A two-helix minibinder against a putative HTH-type transcriptional regulator

The starting design was a 69-residue minibinder that laid two helices across a putative HTH-type transcriptional regulator from Pseudomonadota. All structures and outcomes described here were computed, and none was tested by experiment.

Target sequence: MPHRTPSTHRSTCPLASTLDFIGDKWSLLVIRDLVYFGRCTFKKFQDAAERVPAKTLADRLKKLEALGIIAKHPYQTRPLRHEYELTEKGLALIPALKALTLWGQAHIDATETIVEVKDGVQKMTRPVSVDLAWLDVS

Starting binder sequence: SEEEARENRQEIIEFLTFRIRDLKQQIKDKKEQVKRSGGREAAELKEIIKTYQSVLAEYQRIRARLKAQ

A model of the two together, with the target as the first chain:
Amino acid sequence: MPHRTPSTHRSTCPLASTLDFIGDKWSLLVIRDLVYFGRCTFKKFQDAAERVPAKTLADRLKKLEALGIIAKHPYQTRPLRHEYELTEKGLALIPALKALTLWGQAHIDATETIVEVKDGVQKMTRPVSVDLAWLDVS
Amino acid sequence: SEEEARENRQEIIEFLTFRIRDLKQQIKDKKEQVKRSGGREAAELKEIIKTYQSVLAEYQRIRARLKAQ
């Protein structure tokens, strides 16, 4: 079988390639917040408890946009302000995000319960008083 | 497994269903704002509505495709 290593990737391993895209400390948190809120402004991302530095956030949003995982759209004009949303490529990461969150809940002490099991259904919720109940049923 | 794939699709479908409902409400609210606006403000709002409609249409297409599987 012919084997090709892409010029922009360390290897052809799908996991290694995924990490090249989203394997930093911040990318999955950006995606998490878009799942929590549906859409986010730059300011909304900065308000997260992990306190992403503004320069780092700007770089990550630019990279995620270039990779086609998120998209930026204006939502008002005076002043001009943008919000971010998940693309189809970004939406496909939702199940992986849930699986990583479940692992953290099970294996890392002092984490909040984000994904709950109710009547056999896994449900992702926000860590404070806000409920993200759109992740139920199965 | 097929069951896991179905569950993954359902998670995405539920997120999209929520987002589609929210987008429709936002478009409705913006259209009402256009009625109360004049000139340049109304034109700018209409361009924003086009952007929201584009995202809505894309999300509707994705959801329909996932439901068909």

On the binder's first helix, Phe15 sat in a hydrophobic pocket that included target Val35, Leu86, Leu91, Ile94 and Trp134, while binder Arg19 paired with target Glu85. The second helix ran from the target's Arg78 loop past its Tyr75 to its Glu88. Each candidate was made from and compared with the reference, the best design so far.

The first candidate combined Asn8→Tyr and Leu16→Asn on the first helix, and these swaps sharply lowered predicted affinity. The original residues had rested against target Pro95 and Leu91, respectively. The variant could not be placed reliably, so neither swap could be singled out.

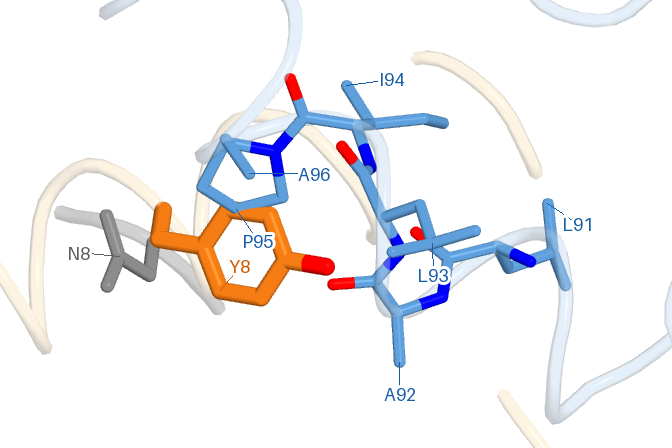
Asn8→Tyr overlaid on the earlier pose, with the old side chain gray, the new one orange and target residues including Ile94 and Pro95 blue. Throughout, dashed lines are the polar contacts of just the one model drawn; only those that persist from model to model count as bonds in the text.

With Phe15→Met and Ile62→Phe, binding was expected to fall below the reference. Methionine retained only target Ile94 from the pocket, while the new ring on the second helix kept target Glu88 and added Leu91. Poorer pocket filling was a plausible cause, though either swap could have contributed.

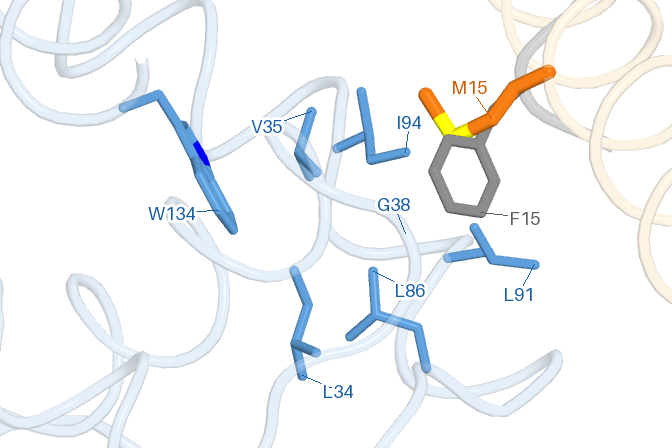
Phe15→Met among target Val35, Leu86, Leu91, Ile94 and Trp134.

For Glu11→Ile with Phe15→Ser, no real effect on affinity was expected. Serine merely grazed target Leu91 and Ile94, and isoleucine traded a salt bridge to target Lys98 for nonpolar contact with target Ile94 and Pro95. A gain at binder position 11 may have offset the emptied pocket, so the tie did not show that the ring was dispensable.

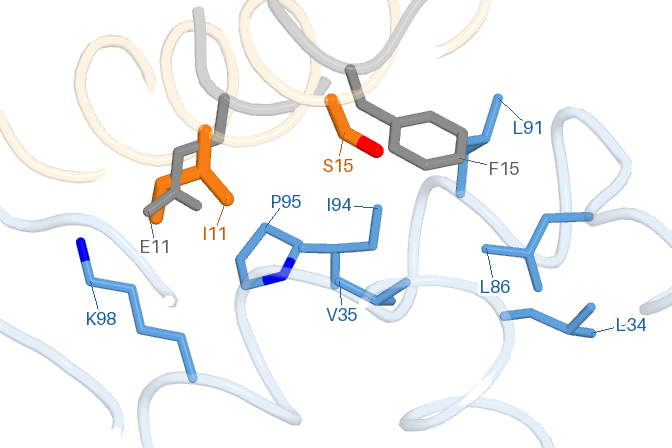
Phe15→Ser and Glu11→Ile beside target Leu91, Ile94, Pro95 and Lys98.

In the candidate carrying Gln26→Ile and Ile62→Met, the modelled interaction was weakened. Binder residue 26 still touched target Arg39 but could no longer hydrogen-bond to it, while methionine reached target Leu91 as well as Glu88. The lost bond may have mattered, but its effect was not isolated.

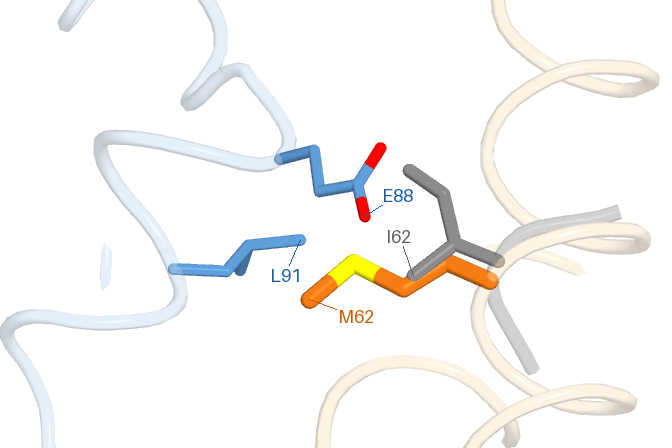
Ile62→Met beside target Glu88 and Leu91.

When the binder took on Tyr52→Trp, its predicted engagement was preserved. Both rings leaned from the second helix onto target Tyr75, and tryptophan added a hydrogen bond to the backbone of target Pro74. Either aromatic seemed to serve, and the reference kept tyrosine.

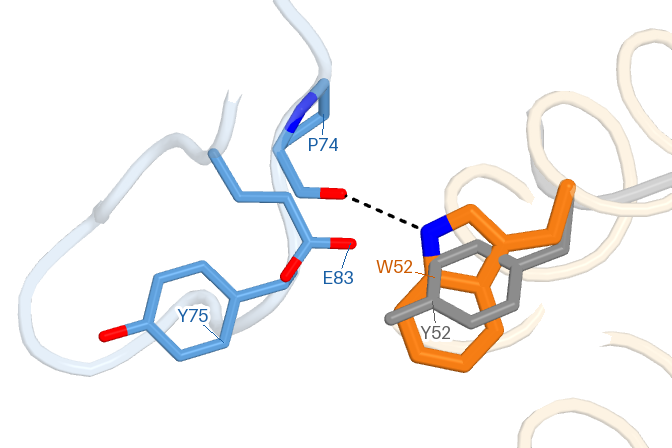
Tyr52→Trp near target Pro74, Tyr75 and Glu83.

Following Leu16→Tyr and Phe18→Pro, the binder was predicted to bind about as strongly as before. Leucine had touched target Leu91, whereas tyrosine met target Ile94 and hydrogen-bonded to the target's Val35 backbone. Proline, which tends to disrupt helices, gave up the contact with target Trp134. The binder also sat differently, so the tie said little about either swap in the original pose.

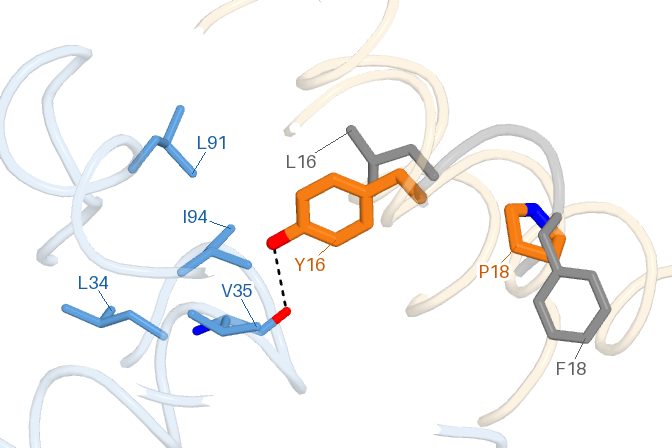
Leu16→Tyr and Phe18→Pro near target Val35, Leu91 and Ile94, with the old binder overlaid on the new pose.

Ile62→Asn lowered the computed affinity. Both side chains lay against target Glu88, so the contacts did not explain the drop. Asparagine is more polar and less suited to a helix, which may have played a part.

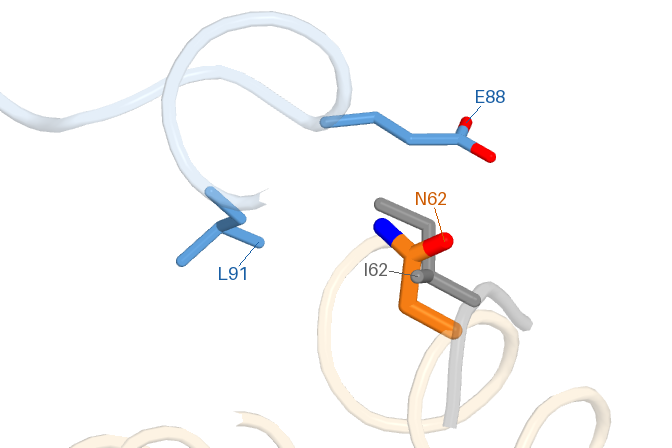
Ile62→Asn next to target Glu88 and Leu91.

Once Phe15→Met was considered alone, binding was expected to decrease. Methionine held on to target Val35, Leu91 and Ile94 but lost Gly38, Leu86 and Trp134, and new hydrogen bonds elsewhere did not compensate. A slender, flexible chain apparently filled the pocket less well than a broad ring.

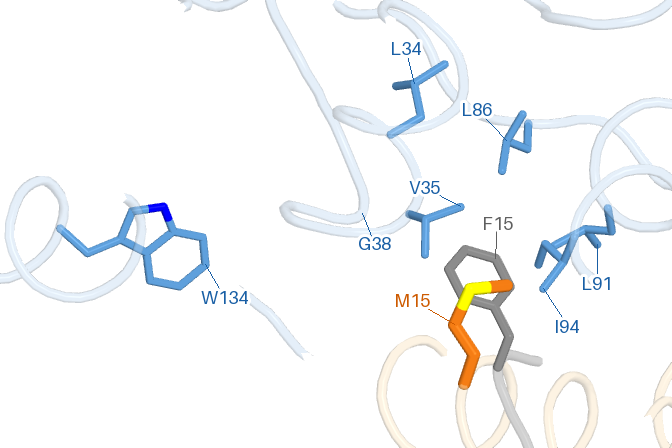
Phe15→Met with target Val35, Gly38, Leu86, Leu91, Ile94 and Trp134.

The predicted effect of Glu11→Leu on affinity was beneficial. Glutamate had formed a salt bridge with target Lys98; leucine stayed against that lysine and also covered target Ile94 and Pro95. Burying this nonpolar patch seemed worth more than an exposed ion pair, consistent with the compensation suggested for isoleucine. Although binder Asp22 also lost its salt bridge to target Arg39, this candidate replaced the start as the reference.

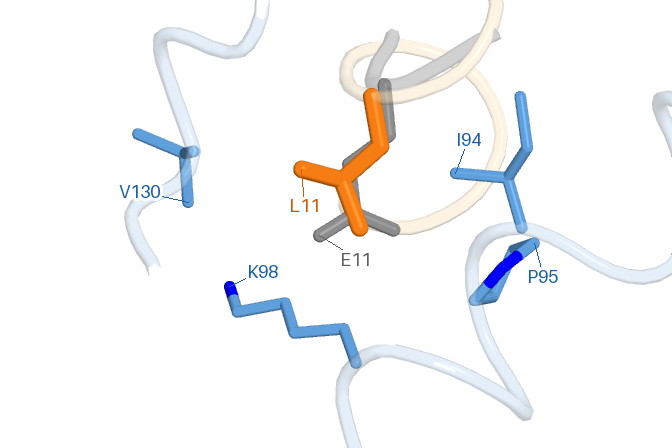
Glu11→Leu beside target Ile94, Pro95 and Lys98.

In the Val55→Gln candidate, the modelled interaction was preserved. This second-helix position shifted its contact from target His73 to Glu85, and the bridge between binder Asp22 and target Arg39 returned. The site appeared to tolerate a polar side chain, but the swap was not kept.

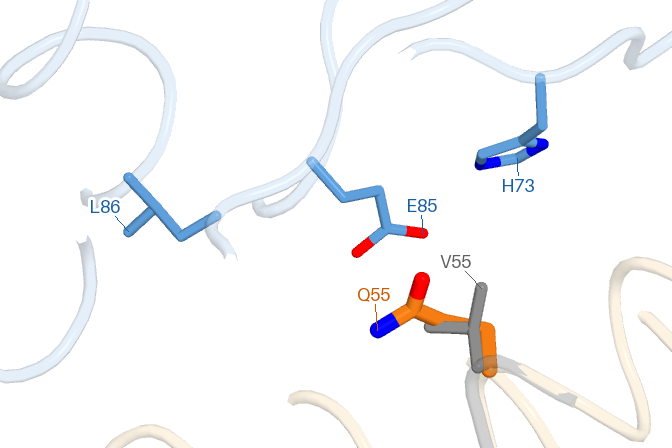
Val55→Gln near target His73, Glu85 and Leu86.

With Phe18→Lys, the binder's engagement was likewise predicted to hold steady. In the reference the ring only brushed target Gly38, and lysine found no lasting partner. There was probably little to lose at this peripheral position.

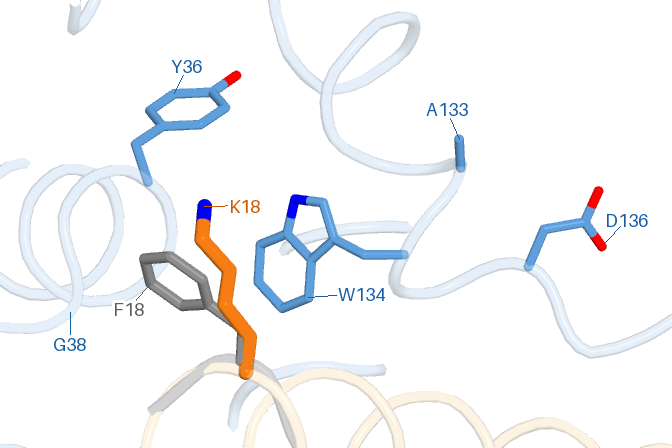
Phe18→Lys near target Tyr36, Gly38 and Trp134.

After Glu14→Asn and Gln53→Glu, expected binding was about as strong as before. Binder residue 14 went from skimming target Asp131 to touching target Trp134 and hydrogen-bonding to the target backbone there and at Asp136. Binder residue 53 had no stable contact in either form. The extra hydrogen bonds brought no net gain, perhaps because they only replaced bonds to water.

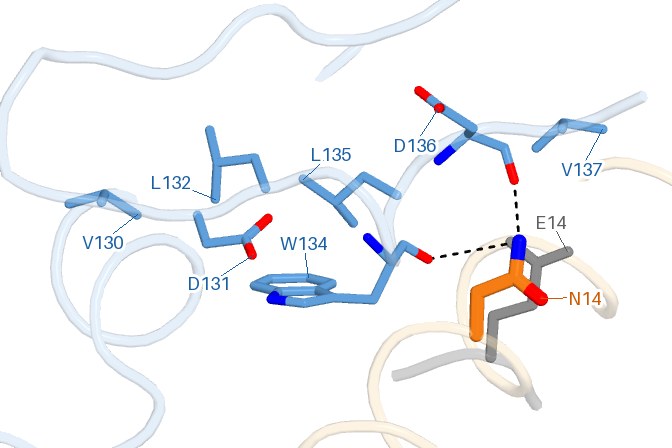
Glu14→Asn beside target Asp131, Trp134 and Asp136.

Leu16→Ser with Leu23→Phe left predicted affinity essentially unchanged. Serine nearly lost leucine's contact with target Leu91, while phenylalanine, further along the first helix, turned a faint contact with target Glu85 into a fuller one. The effects may have cancelled, or both may have been small.

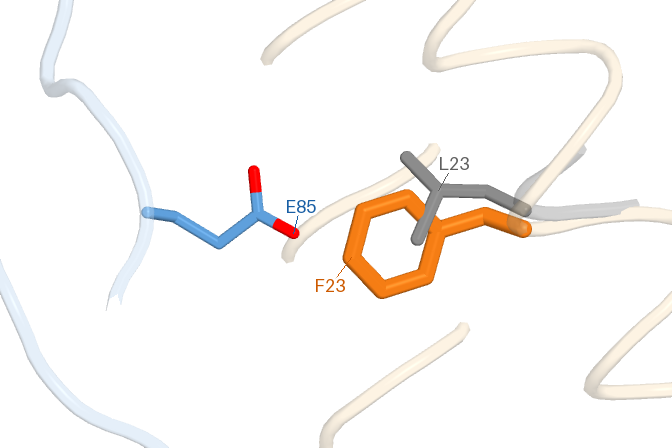
Leu23→Phe next to target Glu85.

With Asp22→Gln, binding was expected to increase over the reference. Aspartate had scarcely reached target Arg39, whereas the longer glutamine lay against it and hydrogen-bonded to the backbone of target Phe37. Nearby, binder Gln26 moved its hydrogen bond from target Arg39 to Glu83. Reach and an amide donor seemed to suit this site better than negative charge, and the swap joined Leu11 in the new reference.

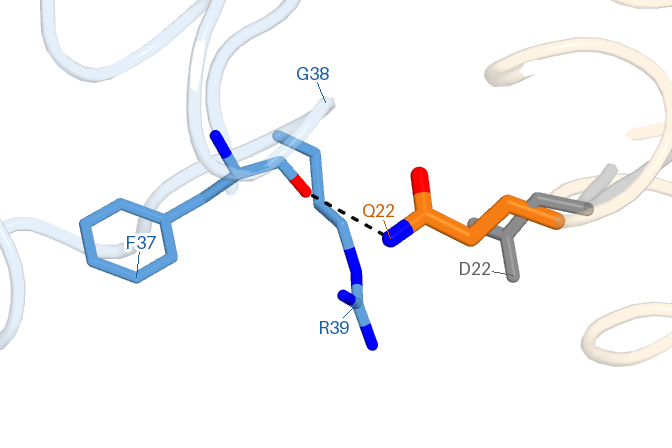
Asp22→Gln beside target Phe37, Gly38 and Arg39.

The computed effect of Glu14→Asp with Lys30→Phe on affinity was favorable. Glutamate had sat close to the similarly charged target Asp131, and the shorter aspartate met target Trp134 instead. Phenylalanine replaced lysine's hydrogen bond to the backbone of target Tyr75 with packing against that residue. Less repulsion, more aromatic contact or both could explain the gain, and the pair was carried into the reference.

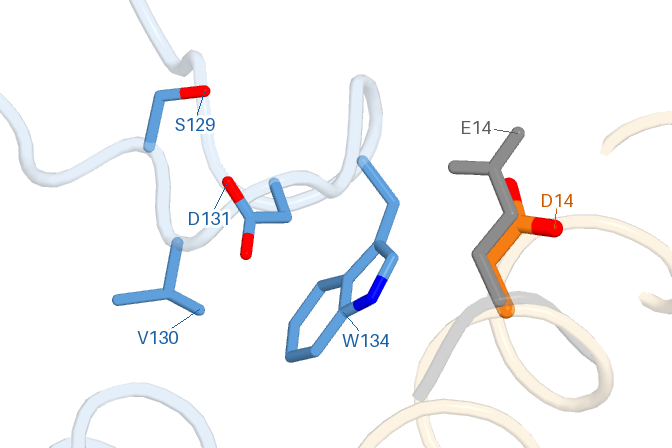
Glu14→Asp near target Asp131 and Trp134.

In the Phe15→Ile candidate, the modelled interaction was greatly weakened. Isoleucine retained target Val35 and Ile94 but lost Leu34, Leu86, Leu91 and Trp134. As with methionine, hydrophobicity alone seemed a poor substitute for the ring's size and shape.

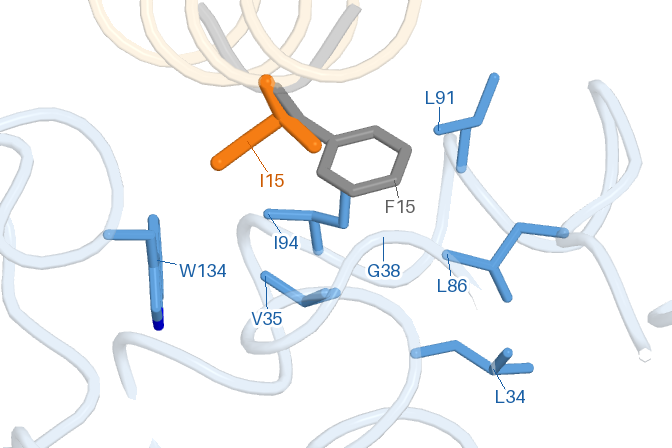
Phe15→Ile among target Leu34, Val35, Leu86, Leu91, Ile94 and Trp134.

When the binder took on Arg19→Asn, its predicted engagement was severely impaired. Arginine had stretched along target Gly38 and Arg39 and formed salt bridges with target Glu83 and Glu85. The short, neutral asparagine hardly reached the loop and made neither bridge, and binder Gln22 lost its bond to target Phe37. Both length and charge probably mattered.

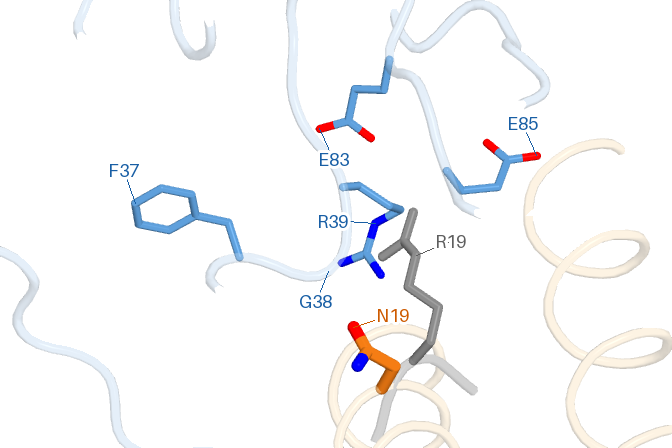
Arg19→Asn near target Gly38, Arg39, Glu83 and Glu85.

Following Arg40→Glu and Tyr52→Ala, the binder was predicted to bind far more weakly. Glutamate removed a like-charge pairing with target Arg78 but made little contact with it. Alanine lost tyrosine's packing against target His73 and Tyr75 and its hydrogen bond to target Glu83. The missing ring was a plausible cause, given that tryptophan had been tolerated, but neither swap was tried alone.

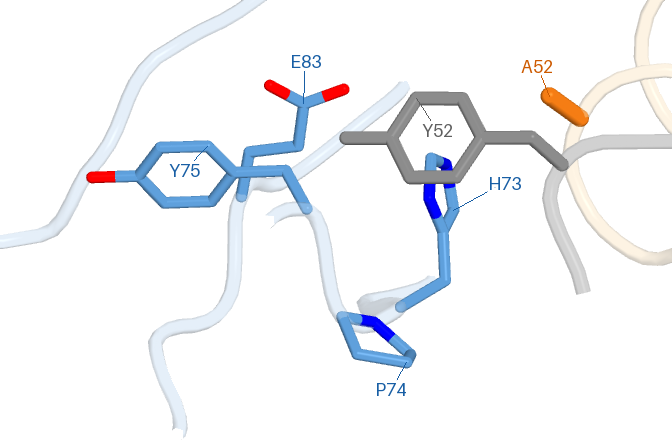
Tyr52→Ala beside target His73, Tyr75 and Glu83.

The best design overall carried Glu11→Leu, Glu14→Asp, Asp22→Gln and Lys30→Phe, all on the first helix. It was predicted to bind far better than the start, with a confidently modelled interface.

Final binder sequence: SEEEARENRQLIIDFLTFRIRQLKQQIKDFKEQVKRSGGREAAELKEIIKTYQSVLAEYQRIRARLKAQ

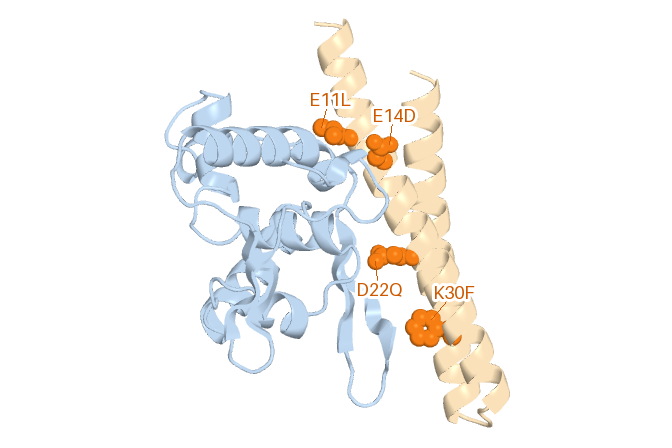
The final complex, with the target pale blue, the binder pale orange and the side chains that differ from the start as orange spheres.

For this target, the predictions favored a binder anchored by Phe15 in the hydrophobic pocket and by Arg19 against target Glu83 and Glu85. They preferred leucine to glutamate at binder position 11, beside target Pro95, and glutamine to aspartate at position 22, beside target Phe37. Binder Asp14 and Phe30 were favored as a pair. On the second helix, they supported keeping an aromatic ring at position 52 and isoleucine at 62, while binder positions 18 and 55 appeared more forgiving.

The predictions argued against methionine or isoleucine at binder position 15, where serine was tolerated in a candidate that also had a nonpolar residue at 11, and against asparagine at 19 or 62. They also disfavored the binder pairings of Tyr8 with Asn16, Ile26 with Met62, and Glu40 with Ala52. An added hydrogen bond did not by itself ensure stronger predicted binding.